**Biochemist:** The target is a DUF4440 domain-containing protein from Mammaliicoccus sciuri: MDASNRKDKSFILNLLDEDFKEIGKSGRMIYKRDIEEGTLHTFDYEISDFIVEKIQKGIVLTTYELINKTDHITTKRSTLWIRKQSEWKMRFHQGTTVKK

The starting binder is a nanobody, numbered sequentially along its chain: QVQLVESGGGMVQPGGSLRLSCAASGFTFSNYFMSWVRRAPGKGPEWVSYIASQGDITIYADSVKGRFTISRDNAKNTLYLQMNSLKPEDTALYYCARTPPDPHSGANYWGQGTQVTVSS

Structure prediction before any mutation:
């Protein structure tokens, strides 16, 4: 079964808080509605150094390194998770390119 | 080289229980969030449950909350779904998926699925 962009997009959108935001590569703010309107791209990747930090009940920070296997670009990433109505949602995301 | 192999499906009566397993290989399992996704006859994929890399965050679709429990054993590279109080509407092909923990990547790898059929 091949995952379609529409079905993958619905899955990811279920993980996003309504107030989700991200600082994009150019410094521009990205909101949930921008992801709803845009195209979700899938790629082959590897993740390392994944760390989960419980800030407090219902608030978790995750950080990790992601290697995009297609373009060989490495980023360090952070995601803030919040718990609402017994569900965890992504509240904030940011990636920073690792220069070598 | 990434492989996900689901097992544990079968036929059960309404109210019954099943435990699904997913054996992972070809990647560092403990670094990834994992999910269960199901596809009922005539429907598209439906997200069921999501678990963080260390098992300390679990998230469920409303339709399965209180009945299904996702878990993982990182020492055995195995993901689980305990399904209790099964209903006919839970009938579906259940897939284990590797889900990246970022908002731009969809699940890139799926197993072949294991069939769950709930009928009297």
């Amino acid at each position: 079964m091949d995952a379609s962009n529409r079905k993958d997009k619905s899955f990811i959108l279920n993980l996003l808080d309504e107030d989700f935001k991200e600082i994009g590569k150019s410094g521009r703010m990205i909101y949930k509605r921008d992801i709803e309107e845009g195209t979700l791209h899938t790629f082959d990747y590897e993740i390392s150094d994944f760390i989960v930090e419980k800030i407090q009940k219902g608030i978790v920070l995750t950080t990790y390194e992601l290697i995009n296997k297609t373009d060989h670009i490495t980023t360090k990433r952070s995601t803030l998770w919040i718990r609402k109505q017994s569900e965890w949602k992504m509240r904030f995301h940011q990636g920073t390119t690792v220069k070598k | 080289q990434v492989q996900l192999v689901e097992s544990g499906g079968g036929m059960v009566q309404p109210g019954g229980s099943l435990r699904l397993s997913c054996a992972a290989s070809g990647f560092t399992f403990s670094n990834y969030f994992m999910s269960w996704v199901r596809r009922a006859p005539g429907k598209g994929p439906e997200w069921v449950s999501y678990i963080a890399s260390q098992g300390d965050i679990t998230i469920y679709a409303d339709s399965v909350k209180g009945r299904f429990t996702i878990s993982r054993d990182n020492a055995k590279n195995t993901l689980y779904l305990q399904m209790n109080s099964l209903k006919p509407e839970d009938t579906a092909l259940y897939y284990c998926a590797r889900t990246p923990p970022d908002p731009h990547s969809g699940a890139n790898y799926w197993g072949q699925g294991t069939q769950v059929t709930v009928s009297s």

Where does it sit?

**Structural biologist:** Across the target's helix residues Phe11 and Leu15, its Asp44 to Ser48 strand, and nearby aromatics including Phe50, Tyr64, Trp81 and Trp88. Every structure and outcome here is a computed prediction, not a measurement.

**Biochemist:** The first trial puts arginine in place of Tyr50 in CDR2 and glutamate in place of Pro100 in CDR3. What happens?

**Structural biologist:** It underperforms in silico against the incumbent, our best design so far, and has no reliable pose. Tyr50 lay against target Leu15 and Trp81, and Pro100 against target Tyr45, surfaces that probably suit charges poorly.

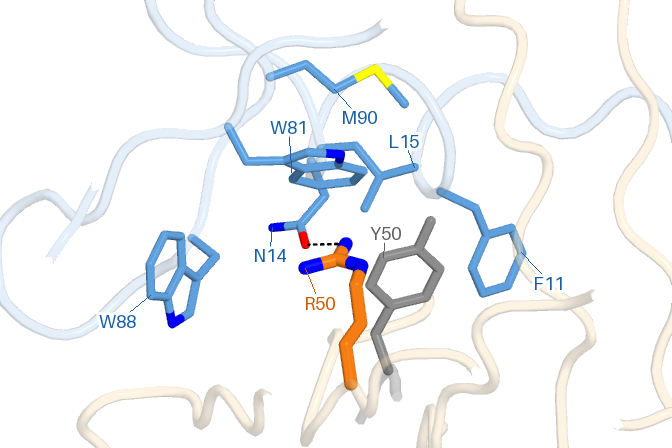
Arginine (orange) in place of Tyr50 (gray), with target residues including Leu15 and Trp81 in blue. These views use one predicted model apiece and draw its polar contacts as dashes; a bond that most other predictions lack is treated as absent in the text.

**Biochemist:** And leucine in place of Tyr32 in CDR1, with phenylalanine in place of Pro101 in CDR3?

**Structural biologist:** That is expected to be a weaker binder, its placement uncertain. Tyr32 met target Tyr45 and Ile47. Pro101 nestled among target Ile47, Phe50 and Tyr64, where phenylalanine may not fit.

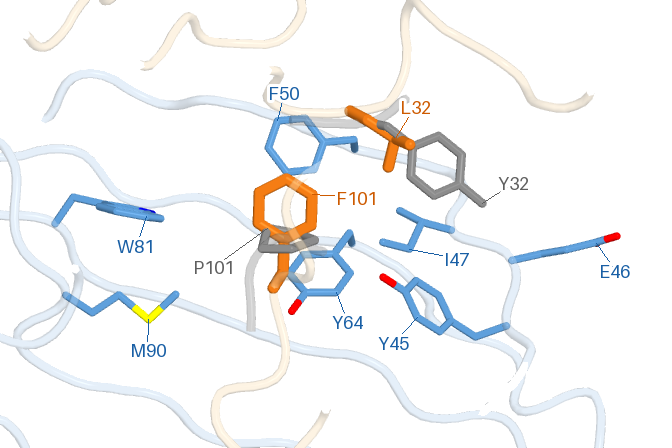
Leucine and phenylalanine in place of Tyr32 and Pro101, with target Tyr45, Ile47 and Tyr64.

**Biochemist:** What about tyrosine in place of Thr99 and arginine in place of Ala107, both in CDR3?

**Structural biologist:** The prediction is about level. The pose shifts, position 99 trades target Phe11 for Trp81, and the arginine pairs with target Asp44, but several CDR1 contacts disappear.

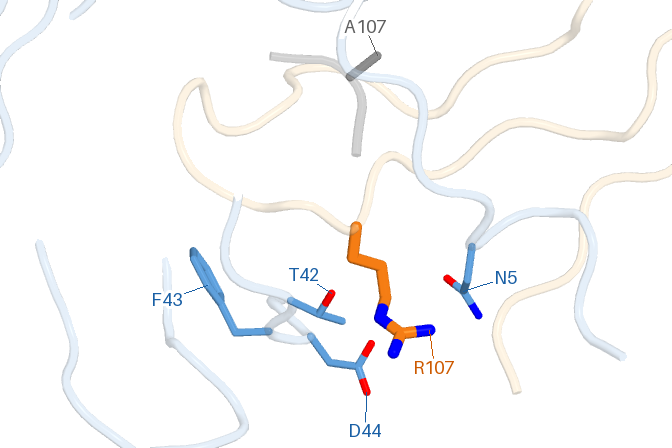
Arginine in place of Ala107 near target Asp44, with the old binder overlaid on the new pose.

**Biochemist:** Arginine in place of Ile57 in CDR2, with valine in place of Pro101?

**Structural biologist:** The modelled interface deteriorates, leaving no dependable pose. Ile57 covered hydrophobic target Val60 and Trp88, and proline may brace CDR3, so either substitution could be responsible.

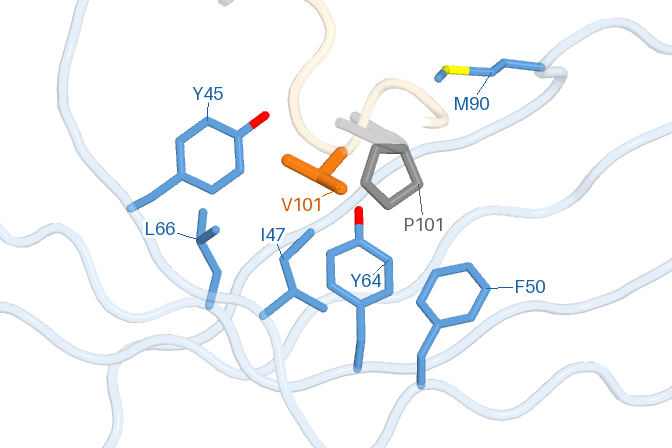
Valine in place of Pro101, with target Ile47, Phe50 and Tyr64.

**Biochemist:** Proline in place of Ile57, plus threonine in place of Asn108 in CDR3?

**Structural biologist:** It performs comparably in silico. Proline keeps target Trp88 and exchanges Val60 for Trp81, while threonine gives up asparagine's contacts with target Phe43 and Tyr45.

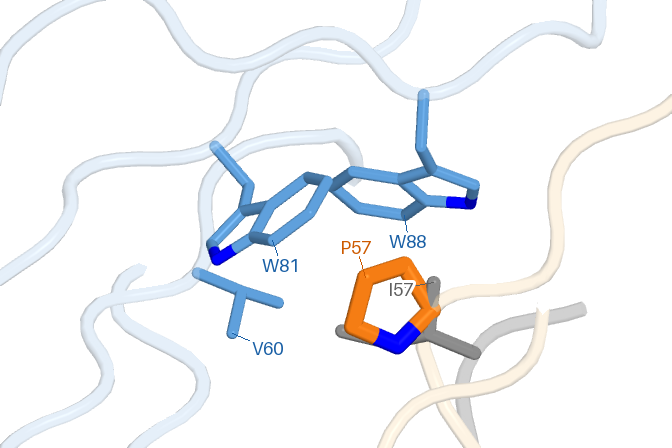
Proline in place of Ile57, with target Val60, Trp81 and Trp88.

**Biochemist:** How about phenylalanine in place of Ile59 in CDR2 and tyrosine in place of Pro103 in CDR3?

**Structural biologist:** Predicted binding hardly changes. Phenylalanine leaves target Trp88 for the helix around Phe11, and tyrosine hydrogen-bonds to target Glu22. Contacts lost by binder His104 and Asn108 may offset those gains.

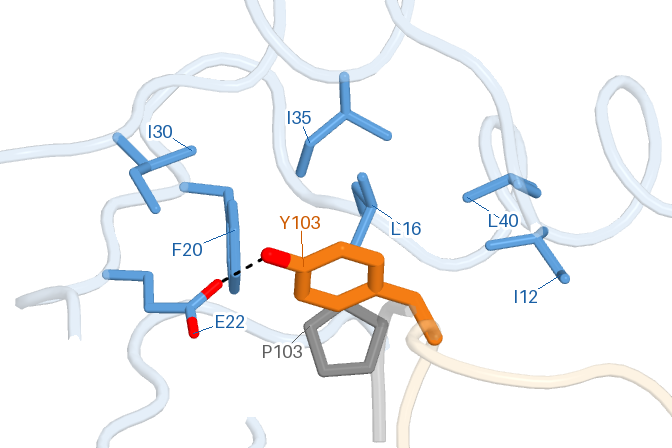
Tyrosine in place of Pro103, with target Ile12, Phe20 and Glu22.

**Biochemist:** Phenylalanine in place of Tyr32, and histidine in place of Tyr109 in CDR3?

**Structural biologist:** The modelled interface holds level. Hydrogen bonds to target Asp44 and the Ile47 backbone vanish, suggesting neither is essential here.

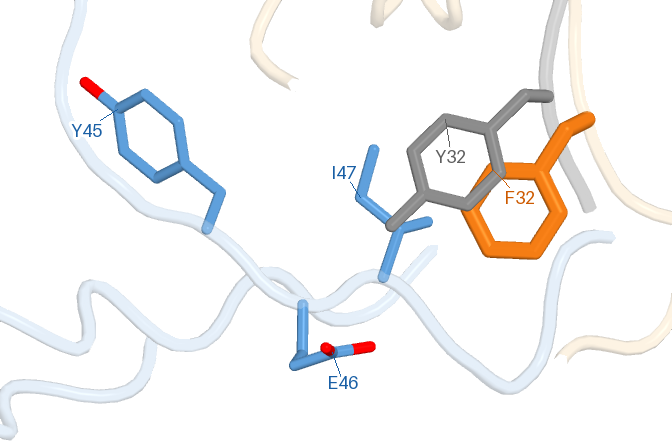
Phenylalanine in place of Tyr32, with target Tyr45, Glu46 and Ile47.

**Biochemist:** Threonine in place of Ile57, with alanine in place of Thr99?

**Structural biologist:** This underperforms in silico, without a trustworthy pose. Smaller side chains may cover less of target Val60 and Trp88 from position 57, and of target Phe11 from 99.

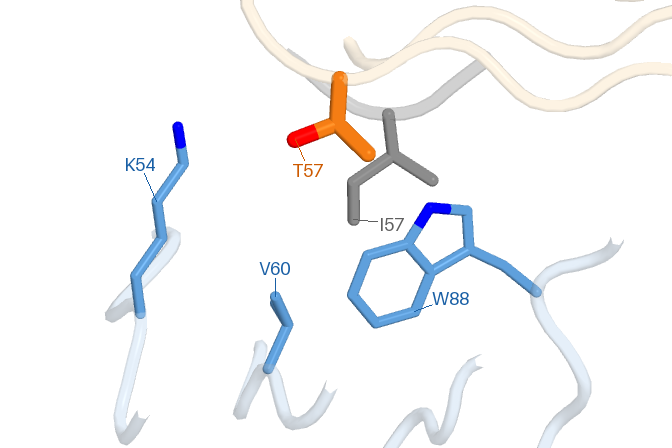
Threonine in place of Ile57, with target Val60 and Trp88.

**Biochemist:** What does isoleucine in place of Tyr32 do alone?

**Structural biologist:** Expected binding stays similar. It retains target Tyr45 and loses Ile47. That tolerance hints that replacing Pro101 was the problem in the earlier leucine pairing.

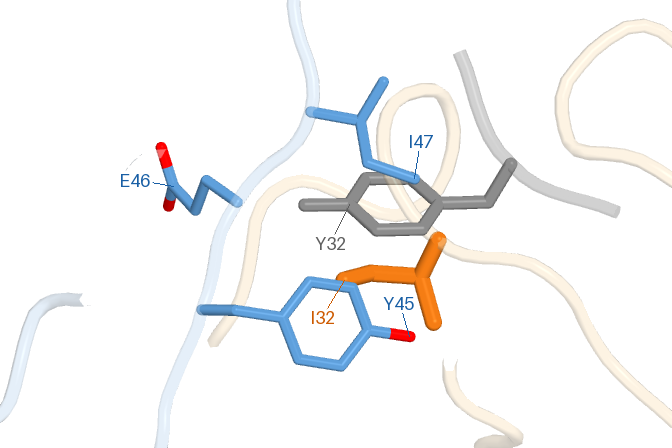
Isoleucine in place of Tyr32, with target Tyr45 and Ile47.

**Biochemist:** And asparagine in place of His104, in CDR3?

**Structural biologist:** Roughly a tie in silico, so the starting design remains the incumbent. The amide preserves the hydrogen bond to target Glu22, while packing against target Ile35 gives way to a backbone bond with target His41.

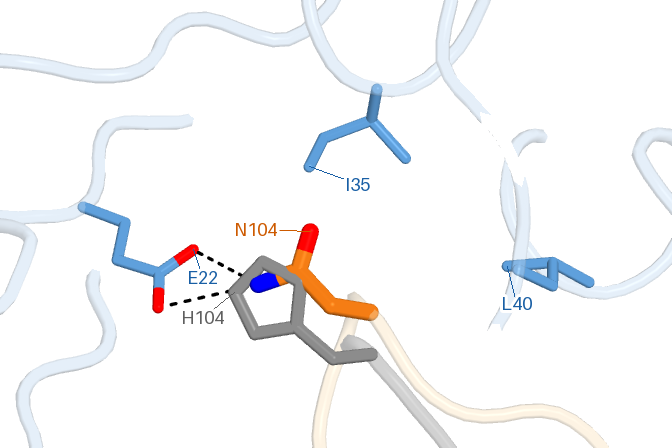
Asparagine in place of His104, with target Glu22 and Ile35.

**Biochemist:** Phenylalanine in place of Thr99?

**Structural biologist:** The modelled interface improves, making this the incumbent. In a shifted pose, residue 99 leaves target Phe11 for Trp81, and its backbone hydrogen-bonds to target Tyr45. A nonpolar ring plausibly suits this aromatic patch. Tyrosine also reached Trp81 without a gain, but brought a hydroxyl and a second substitution.

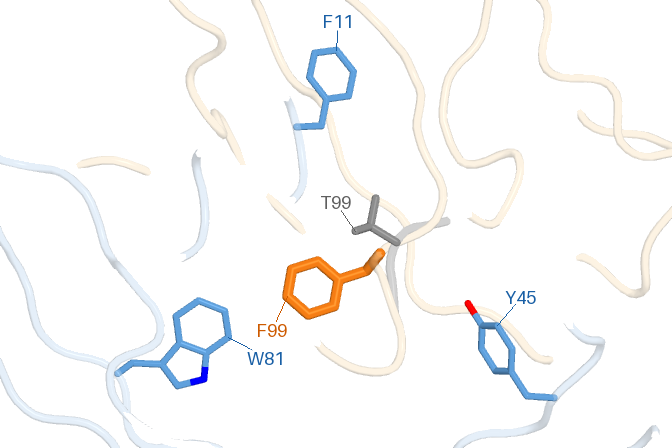
Phenylalanine in place of Thr99, with target Phe11, Tyr45 and Trp81.

**Biochemist:** On that background, tryptophan in place of both Tyr32 and His104?

**Structural biologist:** It is expected to be a much weaker binder, and no clear pose emerges. Tyr32 was hydrogen-bonded to the backbone of target Tyr45, and His104 to target Glu22. Bulky indoles may crowd either spot.

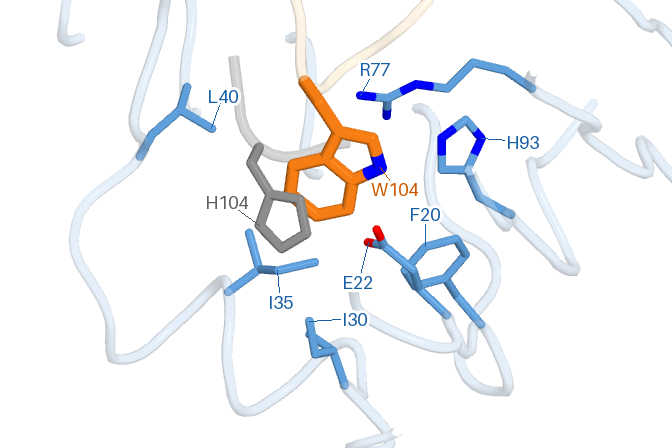
Tryptophan in place of His104, with target Glu22, Ile30 and Ile35.

**Biochemist:** Just isoleucine in place of His104?

**Structural biologist:** It underperforms badly in silico and cannot be placed reliably. Histidine touched target Ile30 and Ile35, but its bond to Glu22 seems to matter more: asparagine can make it, and isoleucine cannot.

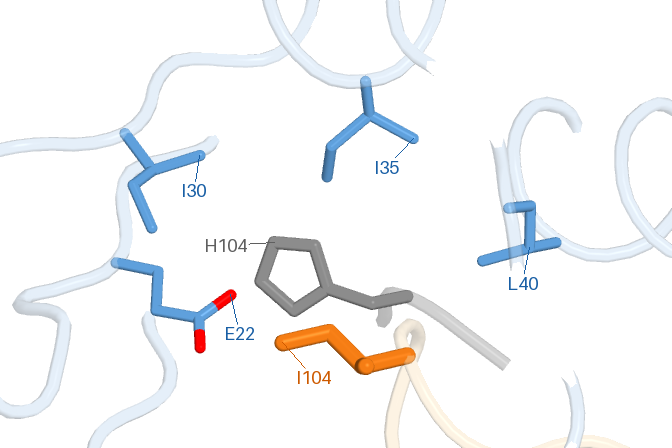
Isoleucine in place of His104, with target Glu22, Ile30 and Ile35.

**Biochemist:** Isoleucine in place of Ser35 in CDR1, with methionine in place of Ala52 in CDR2?

**Structural biologist:** This outperforms the incumbent in silico, and both are kept. Neither small residue had a steady partner. As the pose shifts, isoleucine reaches target Phe11 and methionine reaches target Phe50, Val52, Thr62 and Trp81, probably filling hydrophobic gaps.

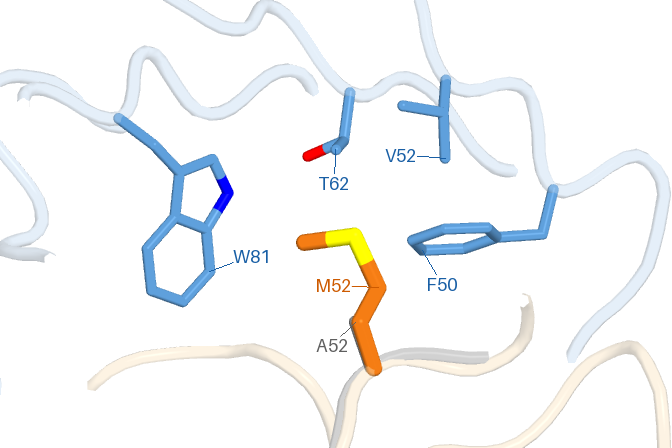
Methionine in place of Ala52 near target Phe50, Val52 and Trp81, with the old binder overlaid on the new pose.

**Biochemist:** Threonine in place of Pro100 and arginine in place of Gly106, in CDR3?

**Structural biologist:** That is expected to be a stronger binder, and both carry forward. Proline only rested on target Tyr45; threonine hydrogen-bonds to it and also touches target Ile47 and Tyr64. Position 106 moves its backbone bond from target His41 to Tyr45, and arginine lies against target Asp8 and Leu40. Their contributions cannot be separated.

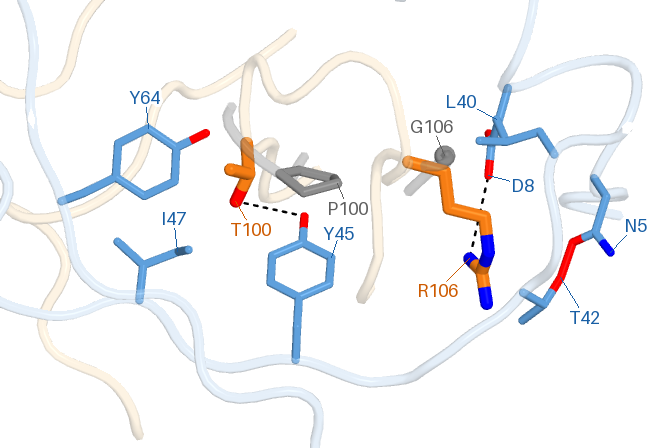
Threonine and arginine in place of Pro100 and Gly106, with target Asp8, Leu40 and Tyr45.

**Biochemist:** Aspartate in place of Tyr32, with methionine in place of Asn108?

**Structural biologist:** The modelled interface deteriorates sharply. Position 32 loses target Glu46 and Ile47, perhaps through repulsion between the acids. Methionine touches target Thr42, Phe43 and Tyr45 but forfeits asparagine's hydrogen bond to Tyr45.

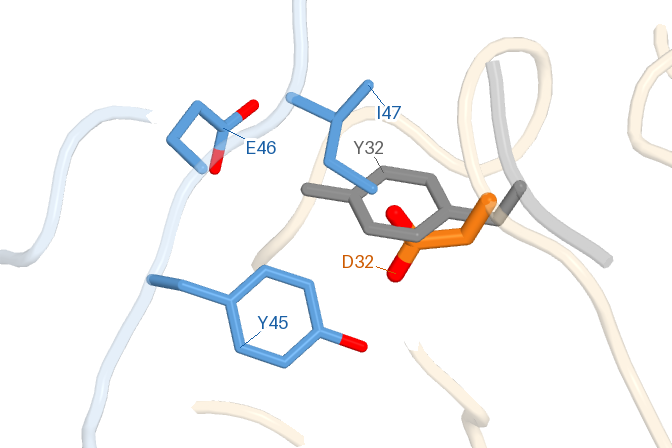
Aspartate in place of Tyr32, with target Tyr45, Glu46 and Ile47.

**Biochemist:** Glutamate in place of Asp102 and glycine in place of His104, in CDR3?

**Structural biologist:** A much weaker binder is expected. Glutamate keeps the salt bridge to target Arg77 but drops the hydrogen bond to Tyr64. Glycine bonds to target His41 through its backbone, but has no side chain for Glu22.

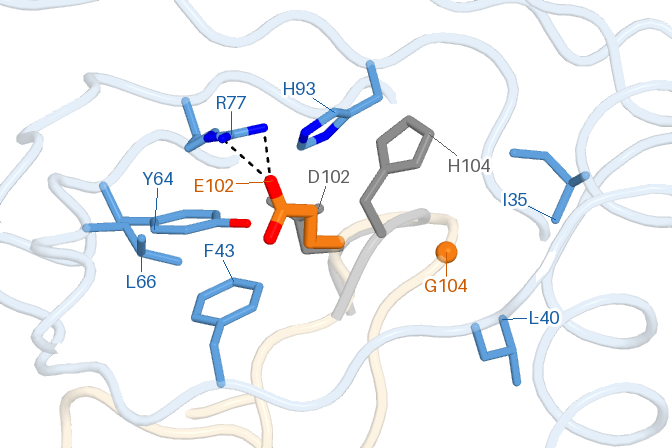
Glutamate and glycine in place of Asp102 and His104, with target Tyr64 and Arg77.

**Biochemist:** Asparagine in place of Thr58 and leucine in place of Ile59, in CDR2?

**Structural biologist:** The pair underperforms heavily in silico. Position 58 only grazes target Trp88 either way, while leucine abandons target Leu15 and Trp88 for Glu87. Some CDR1 contacts also go, though the contacts don't fully explain so large a drop.

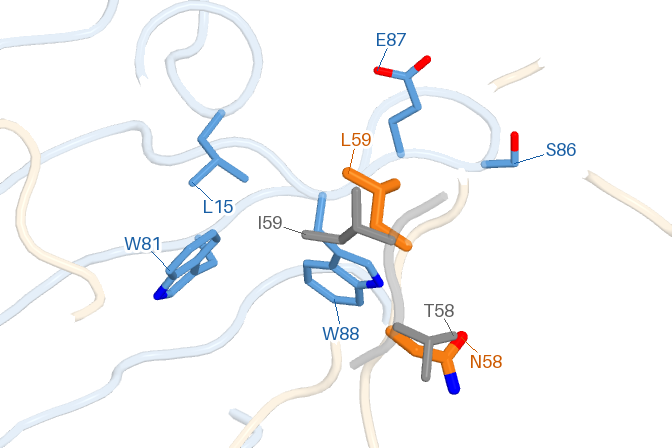
Asparagine and leucine in place of Thr58 and Ile59, with target Leu15, Glu87 and Trp88.

**Biochemist:** Which design is best overall?

**Structural biologist:** The one carrying Ile35, Met52, Phe99, Thr100 and Arg106, expected to be a much stronger binder than the start: QVQLVESGGGMVQPGGSLRLSCAASGFTFSNYFMIWVRRAPGKGPEWVSYIMSQGDITIYADSVKGRFTISRDNAKNTLYLQMNSLKPEDTALYYCARFTPDPHSRANYWGQGTQVTVSS

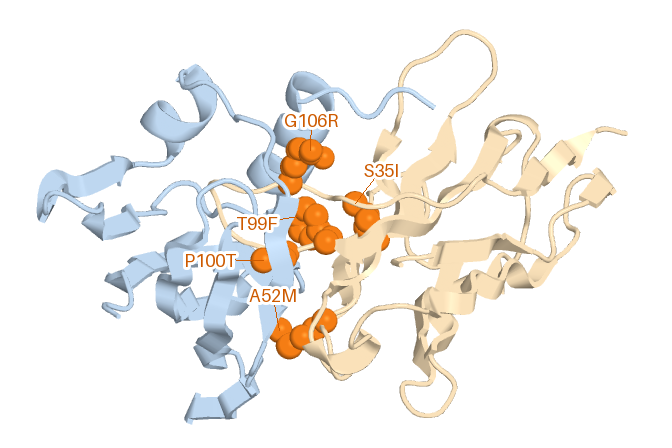
The final complex, with the target pale blue, the binder pale orange and substituted side chains as orange spheres.

**Biochemist:** So what does this target want?

**Structural biologist:** The predictions favor hydrophobic side chains at binder positions 35, 52 and 99, which end up against target Phe11, Val52 and Leu15 respectively, and nonpolar residues at 57 and 59, whose isoleucines cover target Trp88. They favor hydrogen bonds to target Tyr45 from binder Thr100, Asn108 and the Arg106 backbone. Binder Asp102 suits target Tyr64 and Arg77, and position 104 appears to need a compact polar partner for target Glu22.

They disfavor a nonpolar residue at 104. With less certainty, since these substitutions came in pairs, they also disfavor replacing binder Pro101, an acid at 32 or 100, arginine at 50 or 57, and leucine at 59.